User: Which surface does this nanobody cover on its target, a MerR family transcriptional regulator from Bacteroidota?

Target: MSRINPKELTKLYYTIGEVAQLFDVNTSLIRFWEKEFSAIKPKKNNKGNRLFTVKDILTIDQIYELVKVEGHTLDGARKSLRERKSSKPKETTVQENAVPSQKDYQEVIDRLEALKKKILKMKP

Starting nanobody: QLQLVESGGGLVQAGGSLRLSCTASGSMASAGWFRQGPGKEREFVAVIYRSDGSIYYVDSVKGRFTISRDNAKNTLYLQMNSLKSEDTAVYYCAAVPEDNSLTQYWGKGTRVTVSS

Folding the sequences together gives this model.
């Protein structure tokens, strides 16, 4: 499920701090993904600060989904962005210790609804 | 400072079309359309960036809406085809002027109502 809700995209340009807040991650992760994914290519203003466009945000959202939600490796995520990947990541190496059995038959999307309240309670 | 005035909203039947216009008091570097449905938060619809001409749409309008601009008239357009009831909203123009501030300005909005 996409992390980004269209109602959160109200600007034409976003700073790296705003991007990190949208995804509830540290700016260091955004900088890391910028280095690891050539599809993220923010322009810089005259002061050298990164300016992320809506495209950059949507690209980061795809990466977030592939890596954080679906558990792809970085290489798997790069391949998926380049094409309409299809098979599951070769080993969705989610951290198994933390995942209880809580999934069944394609109601996984509906589980995101159950978690939306949890997201609203997370701190910045 | 940039003033933005939208027009072209109205009542239209589902499946119909409308064209929105946004006239700016000066040159726009980048601009876009946002909308706020009843009881909802404002959301991204379509944006166009002057530097490379790139255009992006929210998924729910791809293939139905087309953003364009006429720089000589300082005007931004949104052609909306195959309208659906969920497109009902107040549509807002937003733009960043051609300067280094990247300050975003908003129009007052124009209402679009799509009846089924």
């Amino acid at each position: 499920m996409s992390r980004i809700n269209p109602k959160e995209l109200t600007k034409l340009y976003y700073t790296i701090g705003e991007v990190a807040q949208l995804f509830d991650v540290n700016t260091s992760l955004i900088r890391f993904w910028e280095k690891e994914f050539s599809a993220i290519k923010p322009k810089k203003n005259n002061k050298g600060n990164r300016l992320f466009t809506v495209k950059d945000i949507l690209t980061i959202d795809q990466i977030y989904e592939l890596v954080k939600v679906e558990g792809h490796t970085l290489d798997g995520a790069r391949k998926s962005l380049r094409e309409r990947k299809s098979s599951k990541p070769k080993e969705t190496t989610v951290q198994e210790n933390a995942v209880p059995s809580q999934k069944d038959y394609q109601e996984v999307i509906d589980r995101l609804e159950a978690l939306k309240k949890k997201i609203l309670k997370m701190k910045p | 400072q940039l003033q933005l005035v939208e027009s072209g909203g109205g009542l239209v039947q589902a499946g119909g079309s409308l064209r929105l216009s946004c006239t700016a008091s000066g040159s726009m570097a980048s601009a876009g359309w946002f909308r706020q449905g009843p009881g909802k938060e404002r959301e991204f619809v379509a944006v166009i960036y002057r530097s490379d001409g790139s255009i992006y749409y929210v998924d729910s309008v791809k293939g139905r809406f087309t953003i364009s601009r006429d720089n000589a008239k300082n005007t931004l357009y949104l052609q909306m085809n195959s309208l659906k009831s969920e497109d009902t909203a107040v549509y807002y123009c937003a733009a960043v002027p051609e300067d280094n501030s990247l300050t975003q300005y908003w129009g007052k909005g124009t209402r679009v109502t799509v009846s089924s």

Advisor: It covers a patch of loops (target L9 to Y13, T15, K43, N45, L51 and T53) and adjoining helices (P6, K7, V54 and K55). Every structure and outcome here is computed, and none comes from a binding measurement. Numbering runs sequentially along each chain and follows no antibody scheme.

User: Binder Q104 hydrogen-bonds to the backbone of target T10 and L12 and rests against K11 and L12. What does Q104D do?

Advisor: The modelled interface deteriorates, so the starting design remains the running best. No reliable binding arrangement emerges. Aspartate is shorter and cannot donate a hydrogen bond, so it probably fails to hold that backbone.

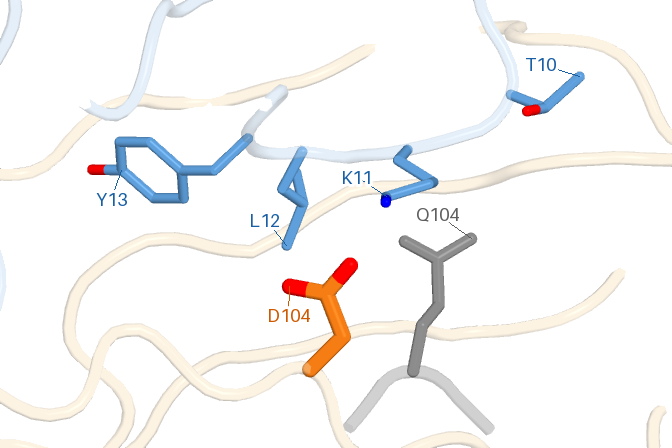
Q104D beside target T10, K11, L12 and Y13, with the old side chain gray, the new one orange and target residues blue. Here and below, any dashes link polar atoms that lie close in one sampled model; the text goes by what most predictions agree on, which may be fewer bonds.

User: What about S51D? Binder S51 only grazes target K43.

Advisor: This mutation improves the modelled interface and is carried forward. D51 forms a salt bridge with K43, the likely source of the gain. The nanobody also shifts, bringing its V96 against target Y13.

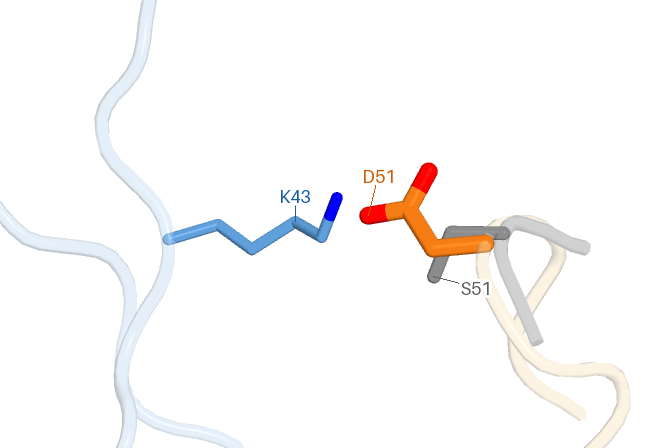
S51D near target K43, with the old binder superimposed on the new placement.

User: Binder S101 has no stable target contact. How does S101P fare?

Advisor: The modelled interface improves, making S51D/S101P the running best. P101 lies against target Y13 and L51, and the binder moves so that its L102 reaches target T15. Proline probably helps by covering this hydrophobic surface.

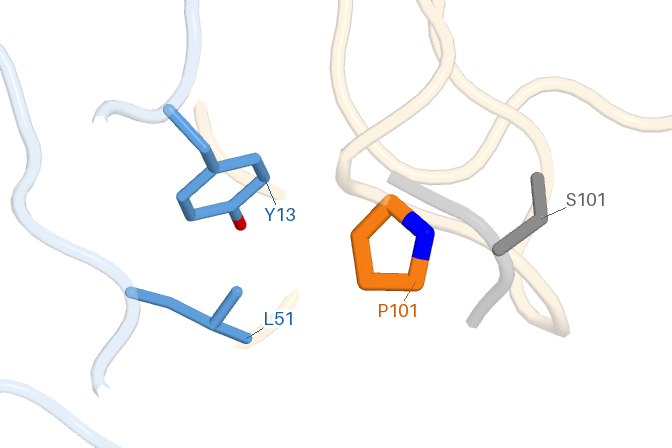
S101P near target Y13 and L51, with the old binder superimposed on the new placement.

User: With binder P101 against target Y13 and L51, what does P101W do?

Advisor: The modelled interface holds steady, and proline stays. Tryptophan touches the same pair, while binder L102 loses target Y13, so the larger ring may simply take over its neighbour's contact.

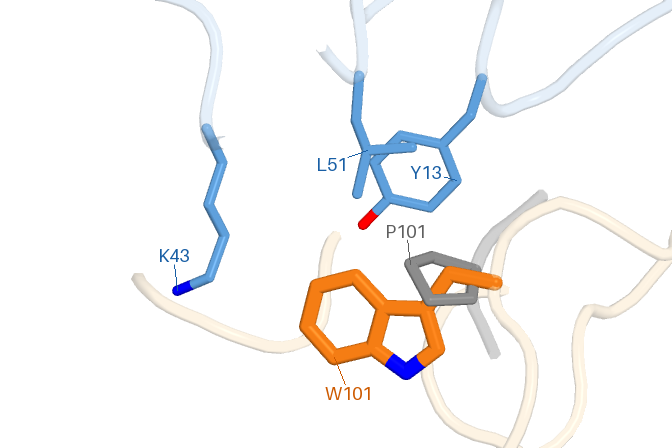
P101W with target Y13, K43 and L51.

User: And P101Q, replacing that same ring with an amide?

Advisor: There is little change, so proline is retained. The binder shifts, and Q101 hydrogen-bonds to target Y13 and K43 while still leaning on Y13. These bonds may offset its lost contact with target L51 and binder L102's separation from Y13.

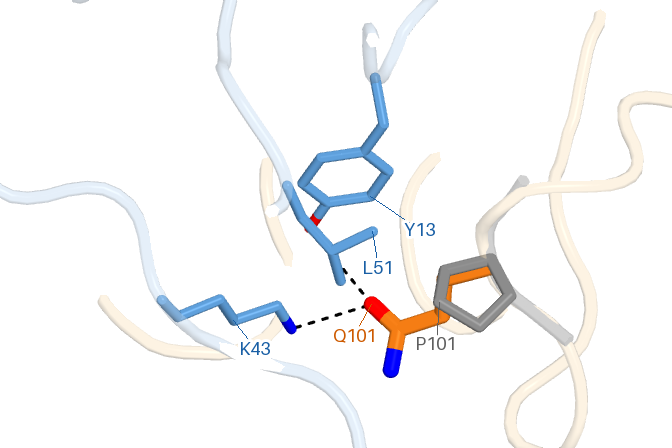
P101Q near target Y13, K43 and L51, with the old binder superimposed on the new placement.

User: Binder A94 scarcely reaches target L12. What happens with A94Y?

Advisor: The modelled interface deteriorates. Tyrosine meets L12, and binder S30 and F34 gain target L12 and L9, respectively. Despite these additions, the bulky ring may push the nanobody into a poorer position.

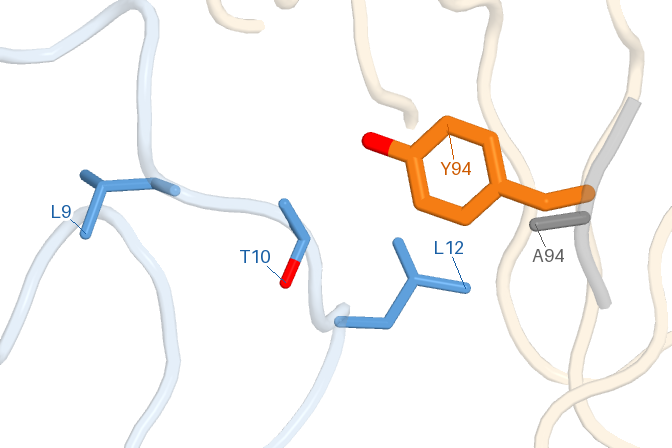
A94Y with target L9, T10 and L12.

User: Binder S30 touches target Y13 and hydrogen-bonds to it. What about S30D?

Advisor: This design is about level with the running best, which keeps serine. Aspartate preserves both interactions, plausibly because its oxygens readily accept a hydrogen bond. The nanobody resettles, with its W106 meeting target T10.

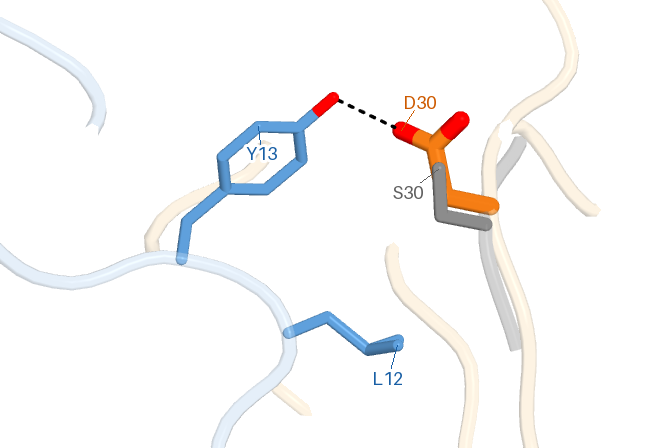
S30D with target L12 and Y13.

User: Binder Y49 hydrogen-bonds to the backbone of target L12 and V54 and contacts L12, Y13 and T53. How does Y49M compare?

Advisor: With methionine, the modelled interface deteriorates. In the shifted complex, M49 retains Y13 and T53 but loses L12 and both hydrogen bonds. A hydrophobic chain apparently replaces only part of what tyrosine supplies.

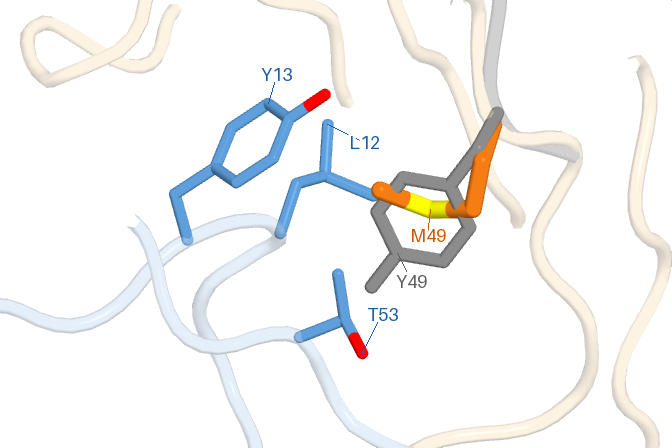
Y49M near target L12, Y13 and T53, with the old binder superimposed on the new placement.

User: What if Q104W replaces the binder amide bonded to target T10 and L12?

Advisor: The modelled interface deteriorates sharply, and the nanobody cannot be placed with confidence. A bulky indole probably cannot reproduce glutamine's hydrogen bonding along that backbone.

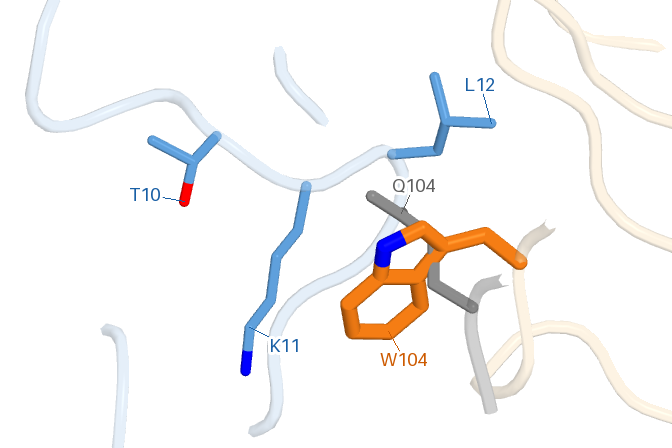
Q104W with target T10, K11 and L12.

User: How about Y49T, where the binder's tyrosine links target L12 and V54?

Advisor: This design's modelled interface deteriorates. Threonine merely brushes target T53, its hydroxyl presumably too far away for the backbone bonds. As the binder moves, its F34 gains target L12 and its L102 loses target Y13.

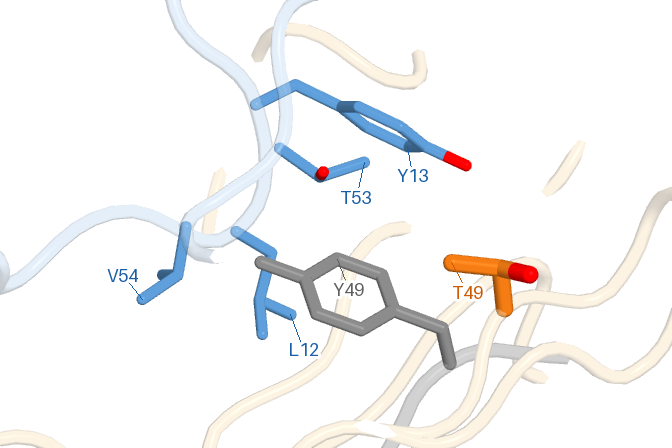
Y49T with target L12, Y13, T53 and V54.

User: And Q104V, at the binder glutamine lying along target T10 to L12?

Advisor: A large deterioration follows, with no dependable model of the complex. Valine's short, nonpolar side chain cannot hydrogen-bond, which again suggests that this site needs glutamine's reach and amide.

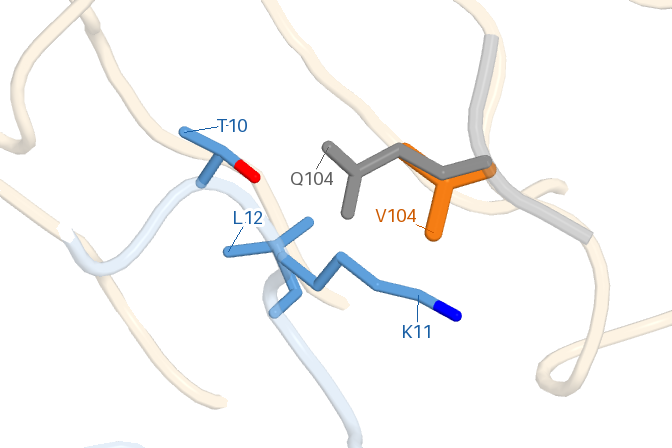
Q104V near target T10, K11 and L12, with the variant superimposed on the earlier placement.

User: What does S30I do, given binder S30's hydrogen bond to target Y13?

Advisor: The modelled interface deteriorates severely. Isoleucine touches target L12 and Y13 without that bond. Binder F34 gains L12, but binder Y49 and V96 stop nestling against it, and L102 loses Y13. The branched side chain seems to displace the surrounding contacts.

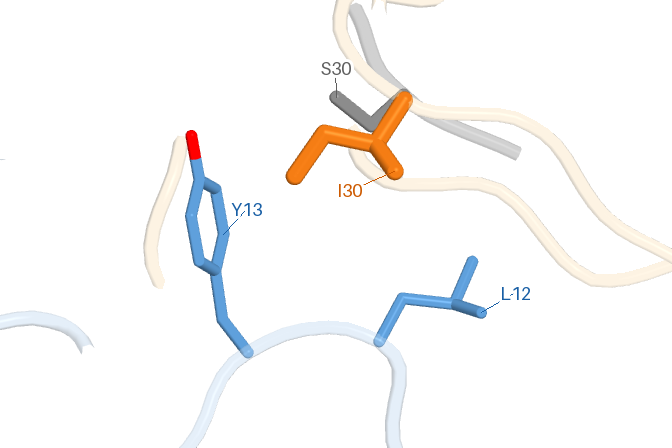
S30I with target L12 and Y13.

User: And S30W, exchanging that serine beside target Y13 for an aromatic ring?

Advisor: Here the modelled interface deteriorates greatly, leaving the nanobody's position uncertain. Tryptophan is probably too large for the space.

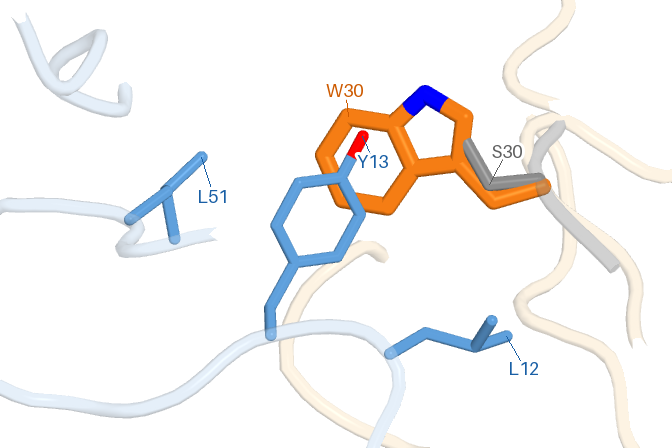
S30W near target L12, Y13 and L51, with the variant superimposed on the earlier placement.

User: What comes of Y49N, replacing the binder tyrosine bonded to target L12 and V54?

Advisor: The modelled interface deteriorates steeply. Asparagine only skims target T53, and in the shifted complex binder F34 gains target L12 while L102 loses target Y13. Lost reach is a likely cause, though the contacts do not explain why it fares worse than threonine.

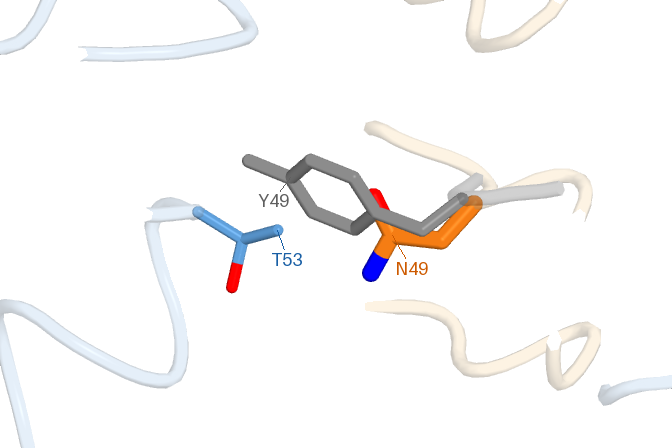
Y49N near target T53, with the old binder superimposed on the new placement.

User: Binder G32 makes marginal contact with target L12. What about G32N?

Advisor: This mutation brings a large deterioration. N32 presses against L12, and the binder shifts, its S30 gaining L12 while its V47 loses it. Having no side chain, glycine may leave the room that this leucine needs.

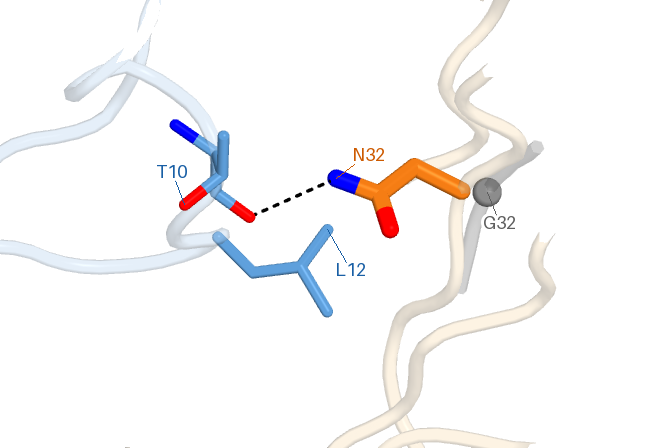
G32N near target T10 and L12, with the old binder superimposed on the new placement.

User: Binder Y56 rests on target K55. How does Y56W do?

Advisor: The modelled interface is essentially unchanged, and tyrosine stays. Tryptophan also rests on K55, suggesting that either aromatic face suits the lysine's hydrocarbon chain.

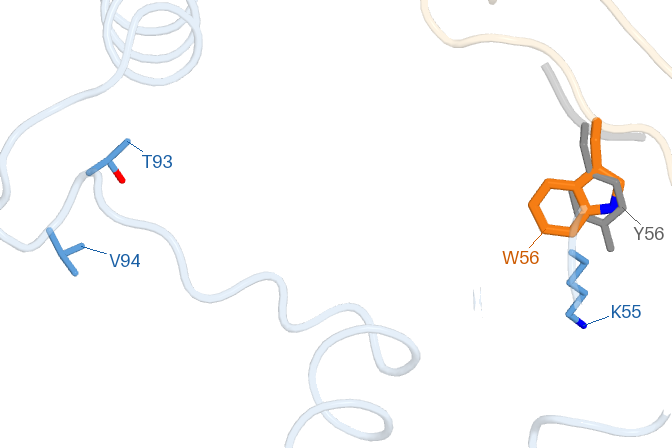
Y56W with target K55, T93 and V94.

User: What about S30N, at the binder serine that bonds to target Y13?

Advisor: The modelled interface deteriorates sharply. Asparagine keeps both the bond and the contact with Y13, but the binder moves and its Y49 no longer sits against target L12. These contacts do not fully explain why similarly sized aspartate is tolerated and asparagine is not.

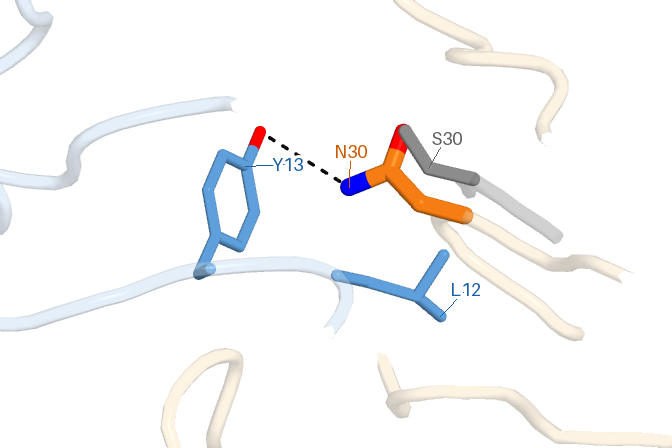
S30N with target L12 and Y13.

User: Binder A29 makes no lasting target contact. What does A29G do?

Advisor: The modelled interface improves, and the mutation joins the running best. Glycine makes no lasting contact either, so contacts offer no explanation. Its backbone freedom might help the loop carrying binder S30 settle.

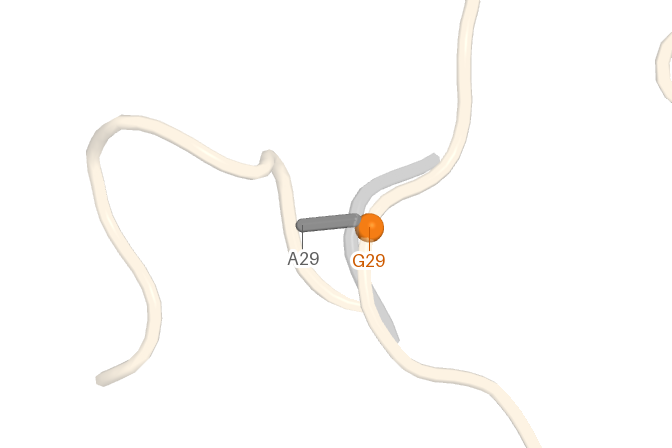
A29G, with no target residue near enough to draw.

User: Binder L102 touches target Y13, T15 and L51. How does L102R fare?

Advisor: With arginine, the modelled interface deteriorates. R102 finds no stable partner, and binder V96 loses target L12 and Y13. A charged side chain probably suits this largely hydrophobic patch poorly.

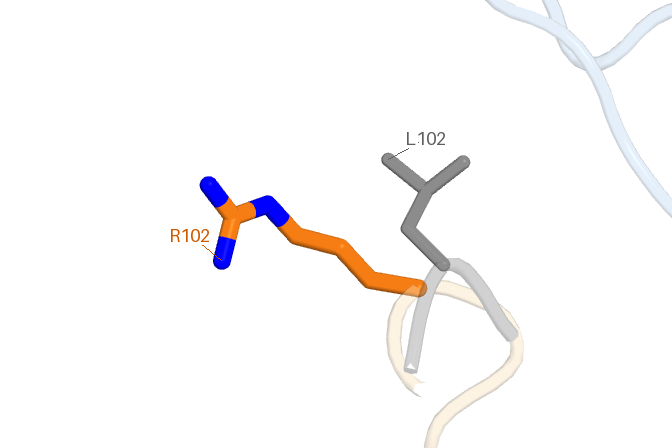
L102R, with the old binder superimposed on the new placement and no target residue near enough to draw.

User: Which design ranks highest overall?

Advisor: A29G/S51D/S101P does. Its modelled interface improves greatly on the start, though it is predicted with only moderate confidence.

Its sequence is: QLQLVESGGGLVQAGGSLRLSCTASGSMGSAGWFRQGPGKEREFVAVIYRDDGSIYYVDSVKGRFTISRDNAKNTLYLQMNSLKSEDTAVYYCAAVPEDNPLTQYWGKGTRVTVSS

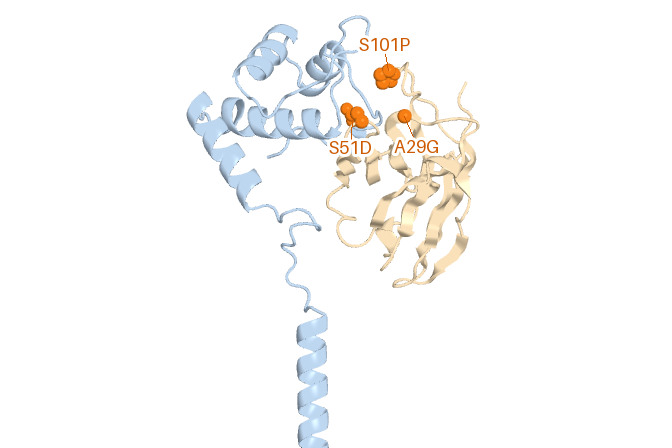
The whole final complex, with the target pale blue, the binder pale orange and the A29G/S51D/S101P changes as orange spheres.

User: What does this target want from a binder?

Advisor: The predictions favor hydrogen bonds to the target's backbone, surrounded by a close fit over its L12 and Y13. Binder Q104 supplies an amide for the backbone of target T10 and L12, while binder Y49 supplies a ring and a far-reaching hydroxyl for L12 and V54. Every replacement tried at either position fares worse.

Nearby, they favor hydrophobic leucine at binder 102, over target Y13, T15 and L51, and an acid at binder 51, opposite target K43. Binder 101 benefits from reaching target Y13, whether as proline, tryptophan or glutamine. Binder 30 suits serine or aspartate, 56 accepts tyrosine or tryptophan, and 29 prefers glycine to alanine.

They argue against arginine at binder 102, against isoleucine, tryptophan or asparagine at 30, and against added bulk at 32 and 94, where small residues appear to leave room for target L12.